Engineer: How does an antibody grip a helical surface crowded with acidic and basic side chains, with only scattered hydrophobic patches between them? The target is a phage integrase SAM-like domain-containing protein from Bacillaceae, and the binder is an antibody Fv.

Target sequence: MLPHLTPVPIDEYFDKWVNLYKTNISVTTRMHYEYTSRAIRTFFGSKPLQEITRYDYQMFINEFGSNKAKETVEKVNTHIRACVKDAVDEQIIHRDFTRNAKITFTTLAKKPDEKYLH

Starting Fv: VH: EVQLQQPGPVLVKPGASVRMSCKASGYSFFGHQRNWVKQSHGKSLEWIGIIYPLTNYPKYNQKFKGKATLTVDTSSSTAYMELNSLTSEDSAVYYCTRADTADFESDYDSYWGQGTSVTVSS VL: DVVLTQTPLSLPVNIGDQASISCKSTKSVKNSIFLMIIDWYLQKPGQSPQLLIYLISNRYSGVPDRFSGSGSGTDFTLKISRVEAEDLGVYYCFQDSYTYTFGSGTKLEIK

A model of the two together, with the target as the first chain:
Amino acid sequence: MLPHLTPVPIDEYFDKWVNLYKTNISVTTRMHYEYTSRAIRTFFGSKPLQEITRYDYQMFINEFGSNKAKETVEKVNTHIRACVKDAVDEQIIHRDFTRNAKITFTTLAKKPDEKYLH
Amino acid sequence: EVQLQQPGPVLVKPGASVRMSCKASGYSFFGHQRNWVKQSHGKSLEWIGIIYPLTNYPKYNQKFKGKATLTVDTSSSTAYMELNSLTSEDSAVYYCTRADTADFESDYDSYWGQGTSVTVSS
Amino acid sequence: DVVLTQTPLSLPVNIGDQASISCKSTKSVKNSIFLMIIDWYLQKPGQSPQLLIYLISNRYSGVPDRFSGSGSGTDFTLKISRVEAEDLGVYYCFQDSYTYTFGSGTKLEIK
Repeated sequence: MLPHLTPVPIDEYFDKWVNLYKTNISVTTRMHYEYTSRAIRTFFGSKPLQEITRYDYQMFINEFGSNKAKETVEKVNTHIRACVKDAVDEQIIHRDFTRNAKITFTTLAKKPDEKYLH
Repeated sequence: EVQLQQPGPVLVKPGASVRMSCKASGYSFFGHQRNWVKQSHGKSLEWIGIIYPLTNYPKYNQKFKGKATLTVDTSSSTAYMELNSLTSEDSAVYYCTRADTADFESDYDSYWGQGTSVTVSS
Repeated sequence: DVVLTQTPLSLPVNIGDQASISCKSTKSVKNSIFLMIIDWYLQKPGQSPQLLIYLISNRYSGVPDRFSGSGSGTDFTLKISRVEAEDLGVYYCFQDSYTYTFGSGTKLEIK
């Protein structure tokens, strides 16, 4: 009798992975993982790791990078690839959907506006 | 300017279905989730569900599974919610809202549509 | 499922009073490794809700500094140091982690 595959939400998996393996890091380094966690939540939400395709991941990189500096996109990509490699090693998924993603980026960030209605 | 445009009031009969739109402008539709929220007259806000346009993946409040269906049309930058088998308890204002952007170079963002009033009556 | 209970349900004040609104959850957000994600919204009469406070204590862009948020675990508080007429309406806390839910609401109104 083969075990059933249980859907594993990417947002919960990433956060648990960081909590388990990234325990002796600086405040600044922790903030970078928190940034990646928010990017995952914003673009993927609870989509199961088993349902994310290489097409989905490349679309994420293209959209996320459309208004981000190269270094920002590279860091987020590095964090997610390390986490997805763990999911492959744990046999949650069979293939690394982050493999060969092409980095997309820009150089300008948007300035903040006042948004509260007085 | 970022806007979420919703249609005006609708009157529908019990047992019918209604599909309402949430058209986005002023930002990349693809990169931001869309929440749907119910508010019955004089009552609190109630989360219905969320959809992620990038991956076309919806998640529902258990109470609304089977009642609400969330979809997106990226070509028109529009999110949709369909409510089926309408009863008087479905009479409410329905909001669409956008969640934040996750980067260090932008502030946390929040945008709400003006709401669509749905009245279910005989 | 998480339930967010706000107290009081109605808070009558005079202009210039301090106001304090409580939000209590039935469960801590233990699986979020970084932040308890509790936001506060204000719905003024005839308007859509608008964000005041995100991630427990951060004021949204342009929100006056008379608004402050605090809390941890299951207990969260929104404070208004000096209530103004524009502050009247219904306040909601909102959890935005792996689950999504609104608090029961607190109506801030004139005595």

Analyst: It has to cover the patches without stranding the charges. Every structure and outcome here is computed, not measured, and reflects how a predictive model rates the interface. Numbering runs sequentially along each chain, and binder residues are marked heavy or light.

At the start, heavy CDR-H2 lies along the target's T42 to P48 stretch and reaches M59 and F60. Heavy CDR-H3 meets target Y35, R38 and K68, while the light loops address the region from target D11 to S37. This design is the first baseline.

Engineer: What happens with heavy D107N, light I33K and light S61I?

Analyst: The design ranks far lower, with no reliable pose. Light I33 in CDR-L1 originally rests against target D15, V18 and N19, and its backbone hydrogen-bonds to R30. Lysine may bring unwelcome charge near that arginine. The other positions make little or no contact, but their effects cannot be separated.

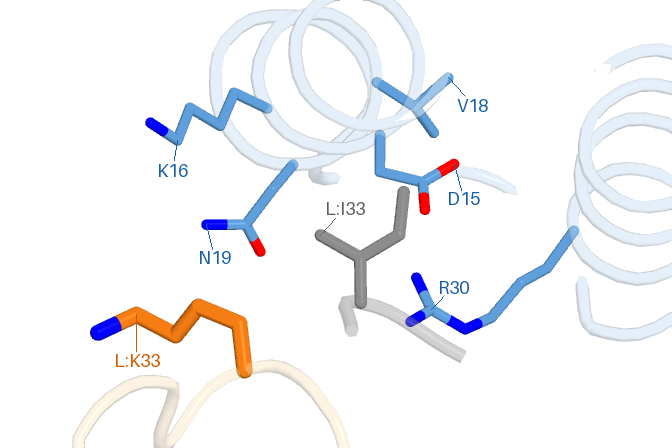
Light I33K overlaid on the earlier pose near target D15, V18, N19 and R30, with the old side chain gray, the new one orange and target residues blue. Dashes in these pictures mark polar contacts in a single prediction; the text follows the consensus of the predictions, so the two can differ.

Engineer: And heavy Y57T with heavy Y111W?

Analyst: That also ranks far lower, and the model cannot place it confidently. In the baseline, heavy Y57 in CDR-H2 lies against target K47 and P48, and heavy Y111 hydrogen-bonds to target K115. Threonine offers no ring for the proline and tryptophan lacks the hydroxyl, so either could be costly.

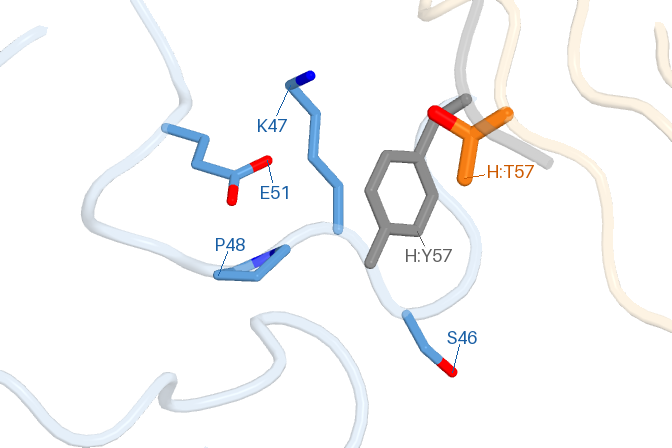
Heavy Y57T beside target S46, K47, P48 and E51.

Engineer: How about heavy F30L, T101I and A102G?

Analyst: This ranks higher and becomes the baseline. In CDR-H3, heavy T101 only grazes target K68, whereas isoleucine packs against R38 and R41, plausibly using their hydrocarbon stems. Heavy G102 trades alanine's packing on R38 for a backbone hydrogen bond. Heavy L30 keeps target E63 but releases M59, and light I33 loses its bond to R30. No single mutation can claim the gain.

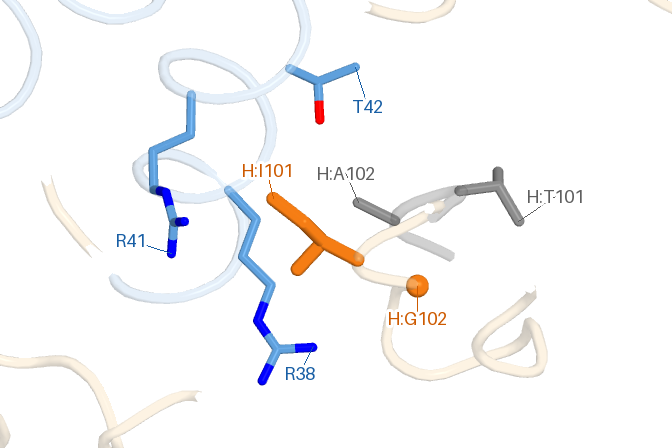
Heavy A102G and T101I near target R38, R41 and T42, with the old binder overlaid on the new pose.

Engineer: From there, what do heavy T55D and I101F do?

Analyst: They rank far lower and leave the pose uncertain. Heavy T55 sits against target F44, K47 and D56, so aspartate would probably face a like charge. Phenylalanine may also be too bulky for isoleucine's place on target R38 and R41.

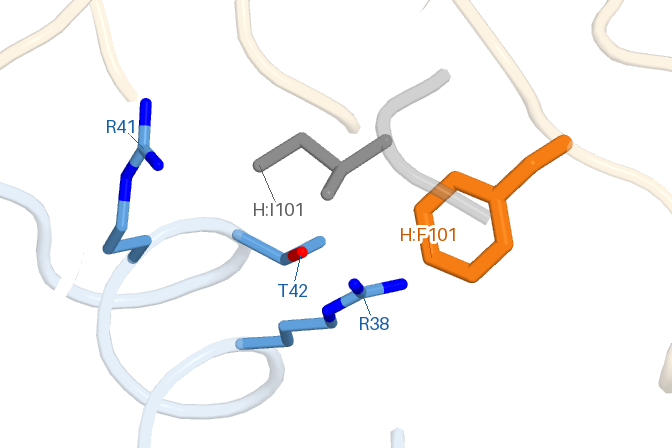
Heavy I101F overlaid on the earlier pose near target R38, R41 and T42.

Engineer: Suppose the round brings heavy Y57K, K59N and G102D.

Analyst: It ranks far lower, without a trustworthy pose. The mutations remove the heavy Y57 ring from target S46, K47 and P48, and shorten heavy K59, which touches S46. Aspartate might seem suited to target R38, but glycine binds it through the backbone, and a side chain could disturb that geometry.

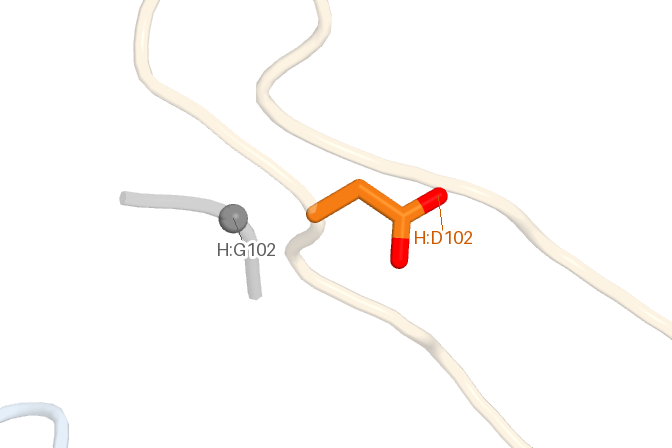
Heavy G102D overlaid on the earlier pose, with no target residue close enough to draw.

Engineer: What about heavy L54Q with light S32A and Y98A?

Analyst: Again the design ranks far lower and has no dependable placement. Heavy L54 covers target F43, M59, F60 and E63, a largely greasy patch that likely suits glutamine poorly. Alanine cannot reproduce how light Y98 in CDR-L3 lies along target D11, E12 and D15 and hydrogen-bonds to D15. Light S32 is peripheral.

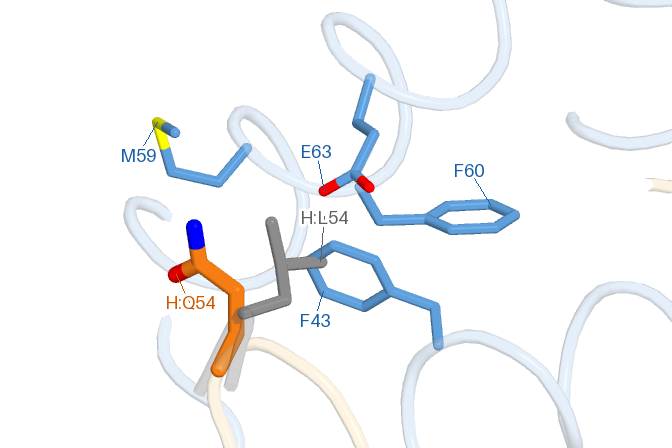
Heavy L54Q beside target F43, M59, F60 and E63.

Engineer: How do heavy L30F and light I33Y fare?

Analyst: They rank far lower. The restored heavy phenylalanine only skims target E63. Light Y33 leaves isoleucine's spot on target V18, N19, R30 and Y33, packing on K16 and making a backbone bond to N19. The pose shifts, and heavy S28 loses its bond to target E63. New CDR-H3 contacts apparently do not compensate.

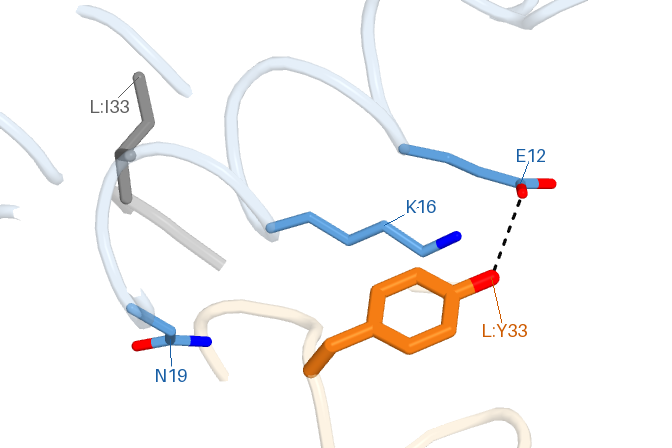
Light I33Y near target E12, K16 and N19, with the old binder overlaid on the new pose.

Engineer: And heavy G31S with light F34G?

Analyst: The pair ranks about level, so the baseline stays. Heavy position 31 remains marginal, while light G34 gives up the ring's packing on target D15, E34 and S37. In a shifted pose, heavy I101 gains target E34 and Y35, but heavy Y52 loses F44 and G45. These changes may roughly cancel.

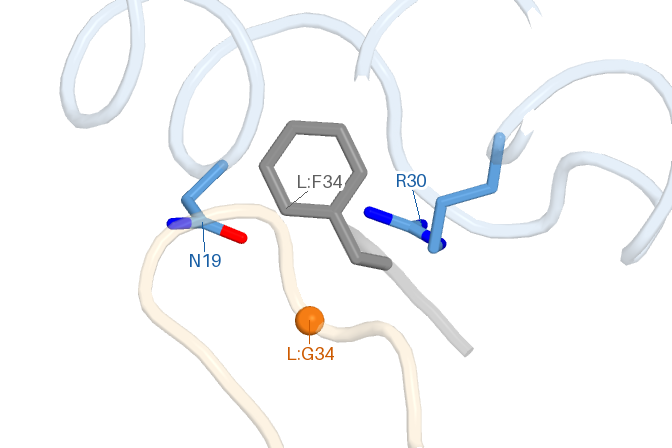
Light F34G near target N19 and R30, with the old binder overlaid on the new pose.

Engineer: What comes of heavy K59H and light F34Y?

Analyst: This round ranks far lower, with its pose unresolved. Histidine may not reach target S46 as lysine does, and tyrosine adds a hydroxyl to the ring lying on target D15, E34 and S37. The old contacts do not explain so large a fall.

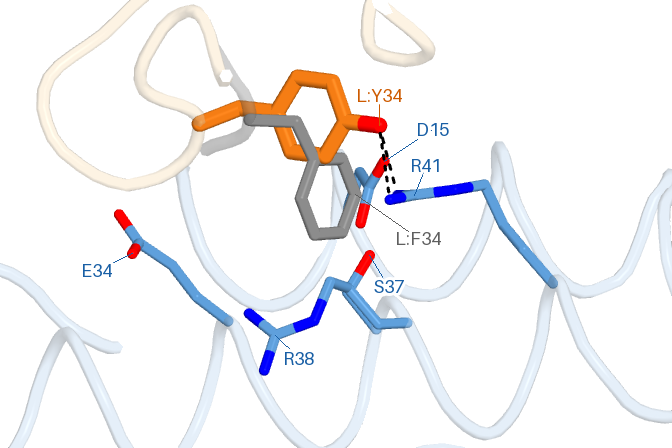
Light F34Y beside target D15, E34, S37, R38 and R41.

Engineer: Take light S32A, F34G and I37L together.

Analyst: They rank lower and adopt a different pose. Light A32 and L37, both marginal positions before, now pack on target D15 and E34 respectively, while light G34 only brushes R30. Losing the ring is unlikely to be the whole reason, since the earlier glycine variant holds level.

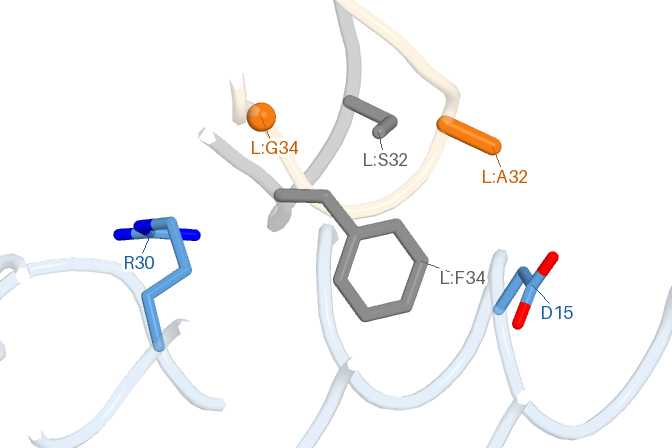
Light F34G and S32A near target D15 and R30, with the old binder overlaid on the new pose.

Engineer: What of heavy Y57E with light S32Q and I37Q?

Analyst: The result ranks far lower. Heavy E57 forms a salt bridge with target K47, but gives up the ring's packing and approaches the like-charged E51. Light Q37 hydrogen-bonds to target E34, and light Q32 stays peripheral. As the pose shifts, heavy T55 loses target F44 and D56, suggesting that the new polar bonds cannot replace a well-seated CDR-H2.

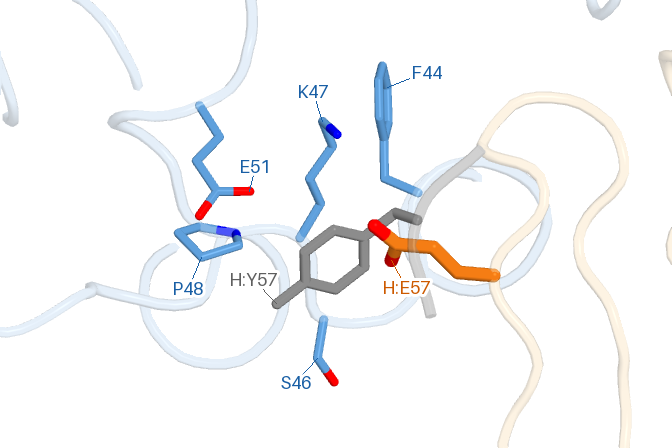
Heavy Y57E beside target S46, K47, P48 and E51.

Engineer: How does heavy Y57S do with light I33L and S97T?

Analyst: It ranks far lower. Heavy S57 has no lasting contact, and heavy T55 and K59 again lose contacts in a shifted pose. Light L33 keeps target V18 and adds D15, but leaves N19, R30 and Y33. Light T97 loses serine's backbone bond to target R41. Each replacement of heavy Y57 so far accompanies a steep fall, which suggests its ring matters.

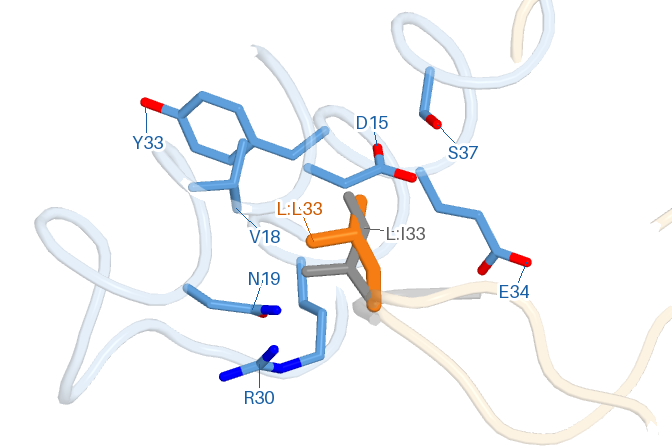
Light I33L beside target D15, V18, N19, R30 and Y33.

Engineer: And heavy K59H with light I33G and Y98K?

Analyst: These rank far lower, and no credible pose emerges. Glycine strips away the side chain covering target V18, and histidine again alters the contact with target S46. Lysine matches the charge of target D11, E12 and D15, but may miss the broad surface that tyrosine supplies.

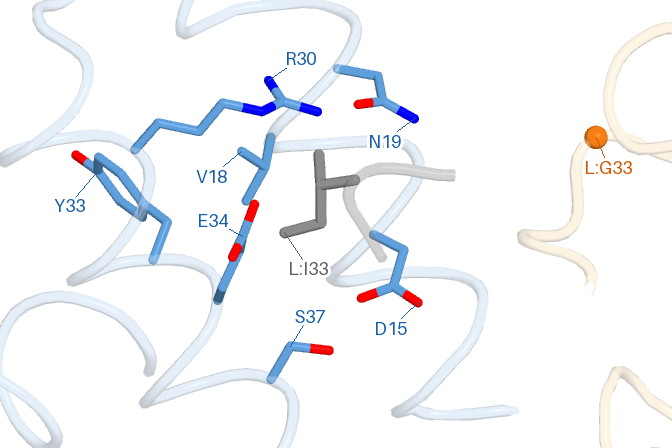
Light I33G overlaid on the earlier pose near target V18, N19, R30 and Y33.

Engineer: Where do heavy L54I, light S97A and light Y98R land?

Analyst: They rank far lower. Heavy I54 keeps leucine's partners, so suspicion falls on the light chain. Light A97 loses the backbone bond to target R41. Light R98 retains E12 but loses D11 and D15, and sits near target R41, where repulsion is plausible. The pose shifts too.

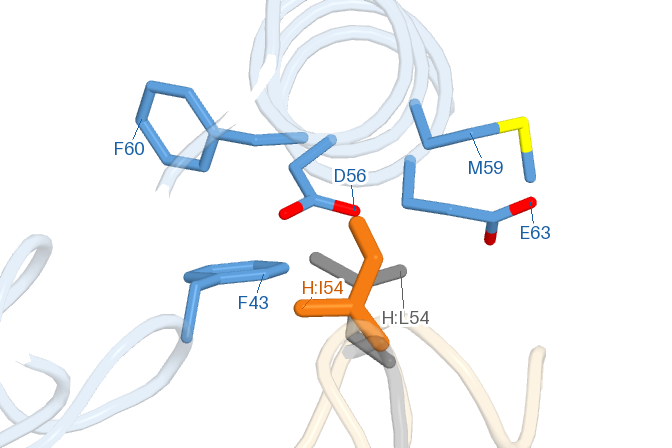
Heavy L54I beside target F43, M59, F60 and E63.

Engineer: What about heavy Y52F with light S32L and Y98W?

Analyst: That combination ranks far lower. Heavy F52 keeps target T42, F44 and G45 and adds F43. Light W98 preserves tyrosine's contacts, including the bond to target D15, and adds K16, while light L32 remains marginal. Heavy T55 loses target D56, but the contacts offer no convincing explanation.

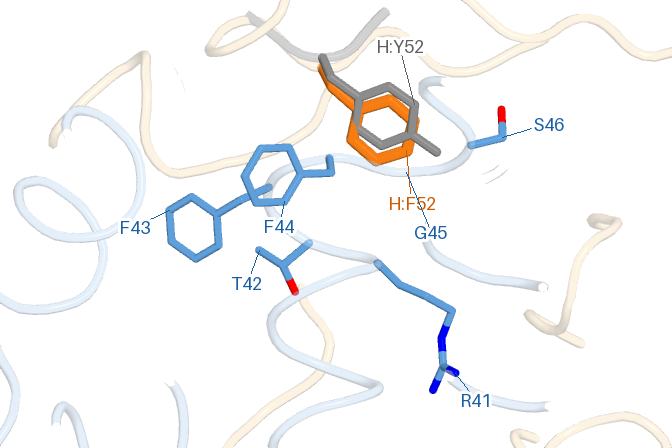
Heavy Y52F beside target T42, F43, F44 and G45.

Engineer: How about heavy E105I and light L35F?

Analyst: The pair ranks higher and is carried forward as the baseline. Heavy I105 surrenders a salt bridge to target K110 and only grazes R38. Light F35 just brushes target E34, where leucine has no steady contact. The benefit may be indirect: heavy D103 gains a hydrogen bond to target Y35, a backbone bond to R38 and packing on K68. Meanwhile heavy I101 releases target R41, and heavy F104 releases M31 and Y35.

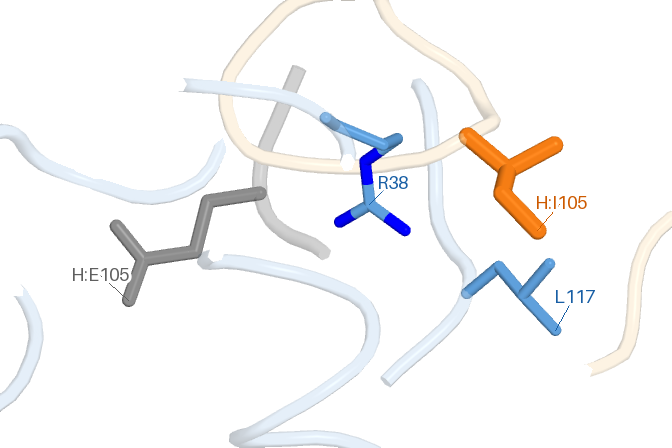
Heavy E105I near target R38 and L117, with the old binder overlaid on the new pose.

Engineer: And heavy H32S with light I33F?

Analyst: This ranks lower. Heavy S32 gains only a slight touch on target T42. Light F33 leaves target V18 and merely skims N19. The pose shifts and heavy D103 loses its hold on target Y35. As with tyrosine, a ring here may fit worse than isoleucine.

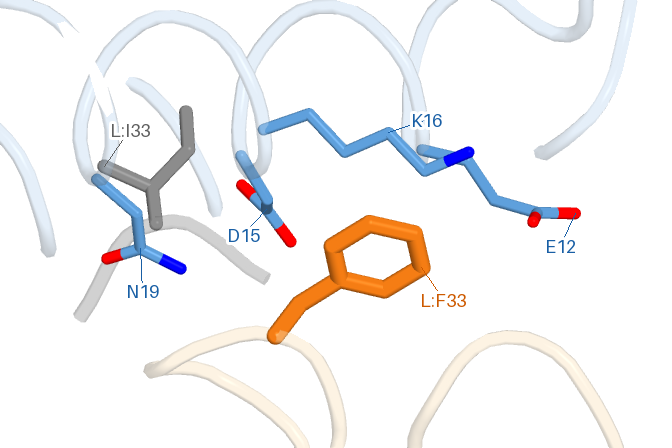
Light I33F near target E12, D15, K16 and N19, with the old binder overlaid on the new pose.

Engineer: Which design is best overall?

Analyst: The one carrying heavy F30L, T101I, A102G and E105I with light L35F. It ranks higher than the start and has a confidently predicted interface, though real binding is unknown.

Final Fv: VH: EVQLQQPGPVLVKPGASVRMSCKASGYSFLGHQRNWVKQSHGKSLEWIGIIYPLTNYPKYNQKFKGKATLTVDTSSSTAYMELNSLTSEDSAVYYCTRADIGDFISDYDSYWGQGTSVTVSS VL: DVVLTQTPLSLPVNIGDQASISCKSTKSVKNSIFFMIIDWYLQKPGQSPQLLIYLISNRYSGVPDRFSGSGSGTDFTLKISRVEAEDLGVYYCFQDSYTYTFGSGTKLEIK

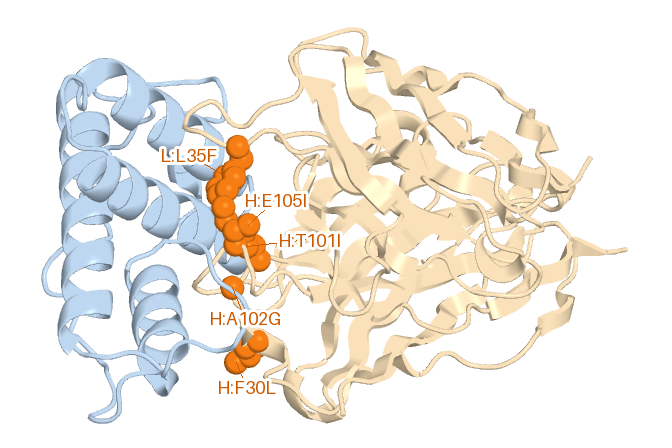
The final complex, with the target pale blue, the binder pale orange and side chains differing from the start as orange spheres.

Engineer: So what does this target want from a binder?

Analyst: The predictions favor an intact CDR-H2: heavy Y52 on target T42, F44 and G45, aliphatic heavy L54 on F43, M59 and F60, neutral heavy T55 beside D56, aromatic heavy Y57 on K47 and P48, and long heavy K59 at S46. In CDR-H3, they favor aliphatic heavy I101 on target R38, small heavy G102, and acidic heavy D103 bonding to target Y35 and K68.

On the other chain, they favor light I33 against target V18 and light Y98 along the acidic D11, E12 and D15, with light D96 pairing with target R41. Light F34 looks more negotiable.

They disfavor trading these packing residues for charges, especially near like charges such as target E51, D56 and R41, and putting rings at light 33 or heavy 101. Because the mutations come in groups, each preference remains an inference.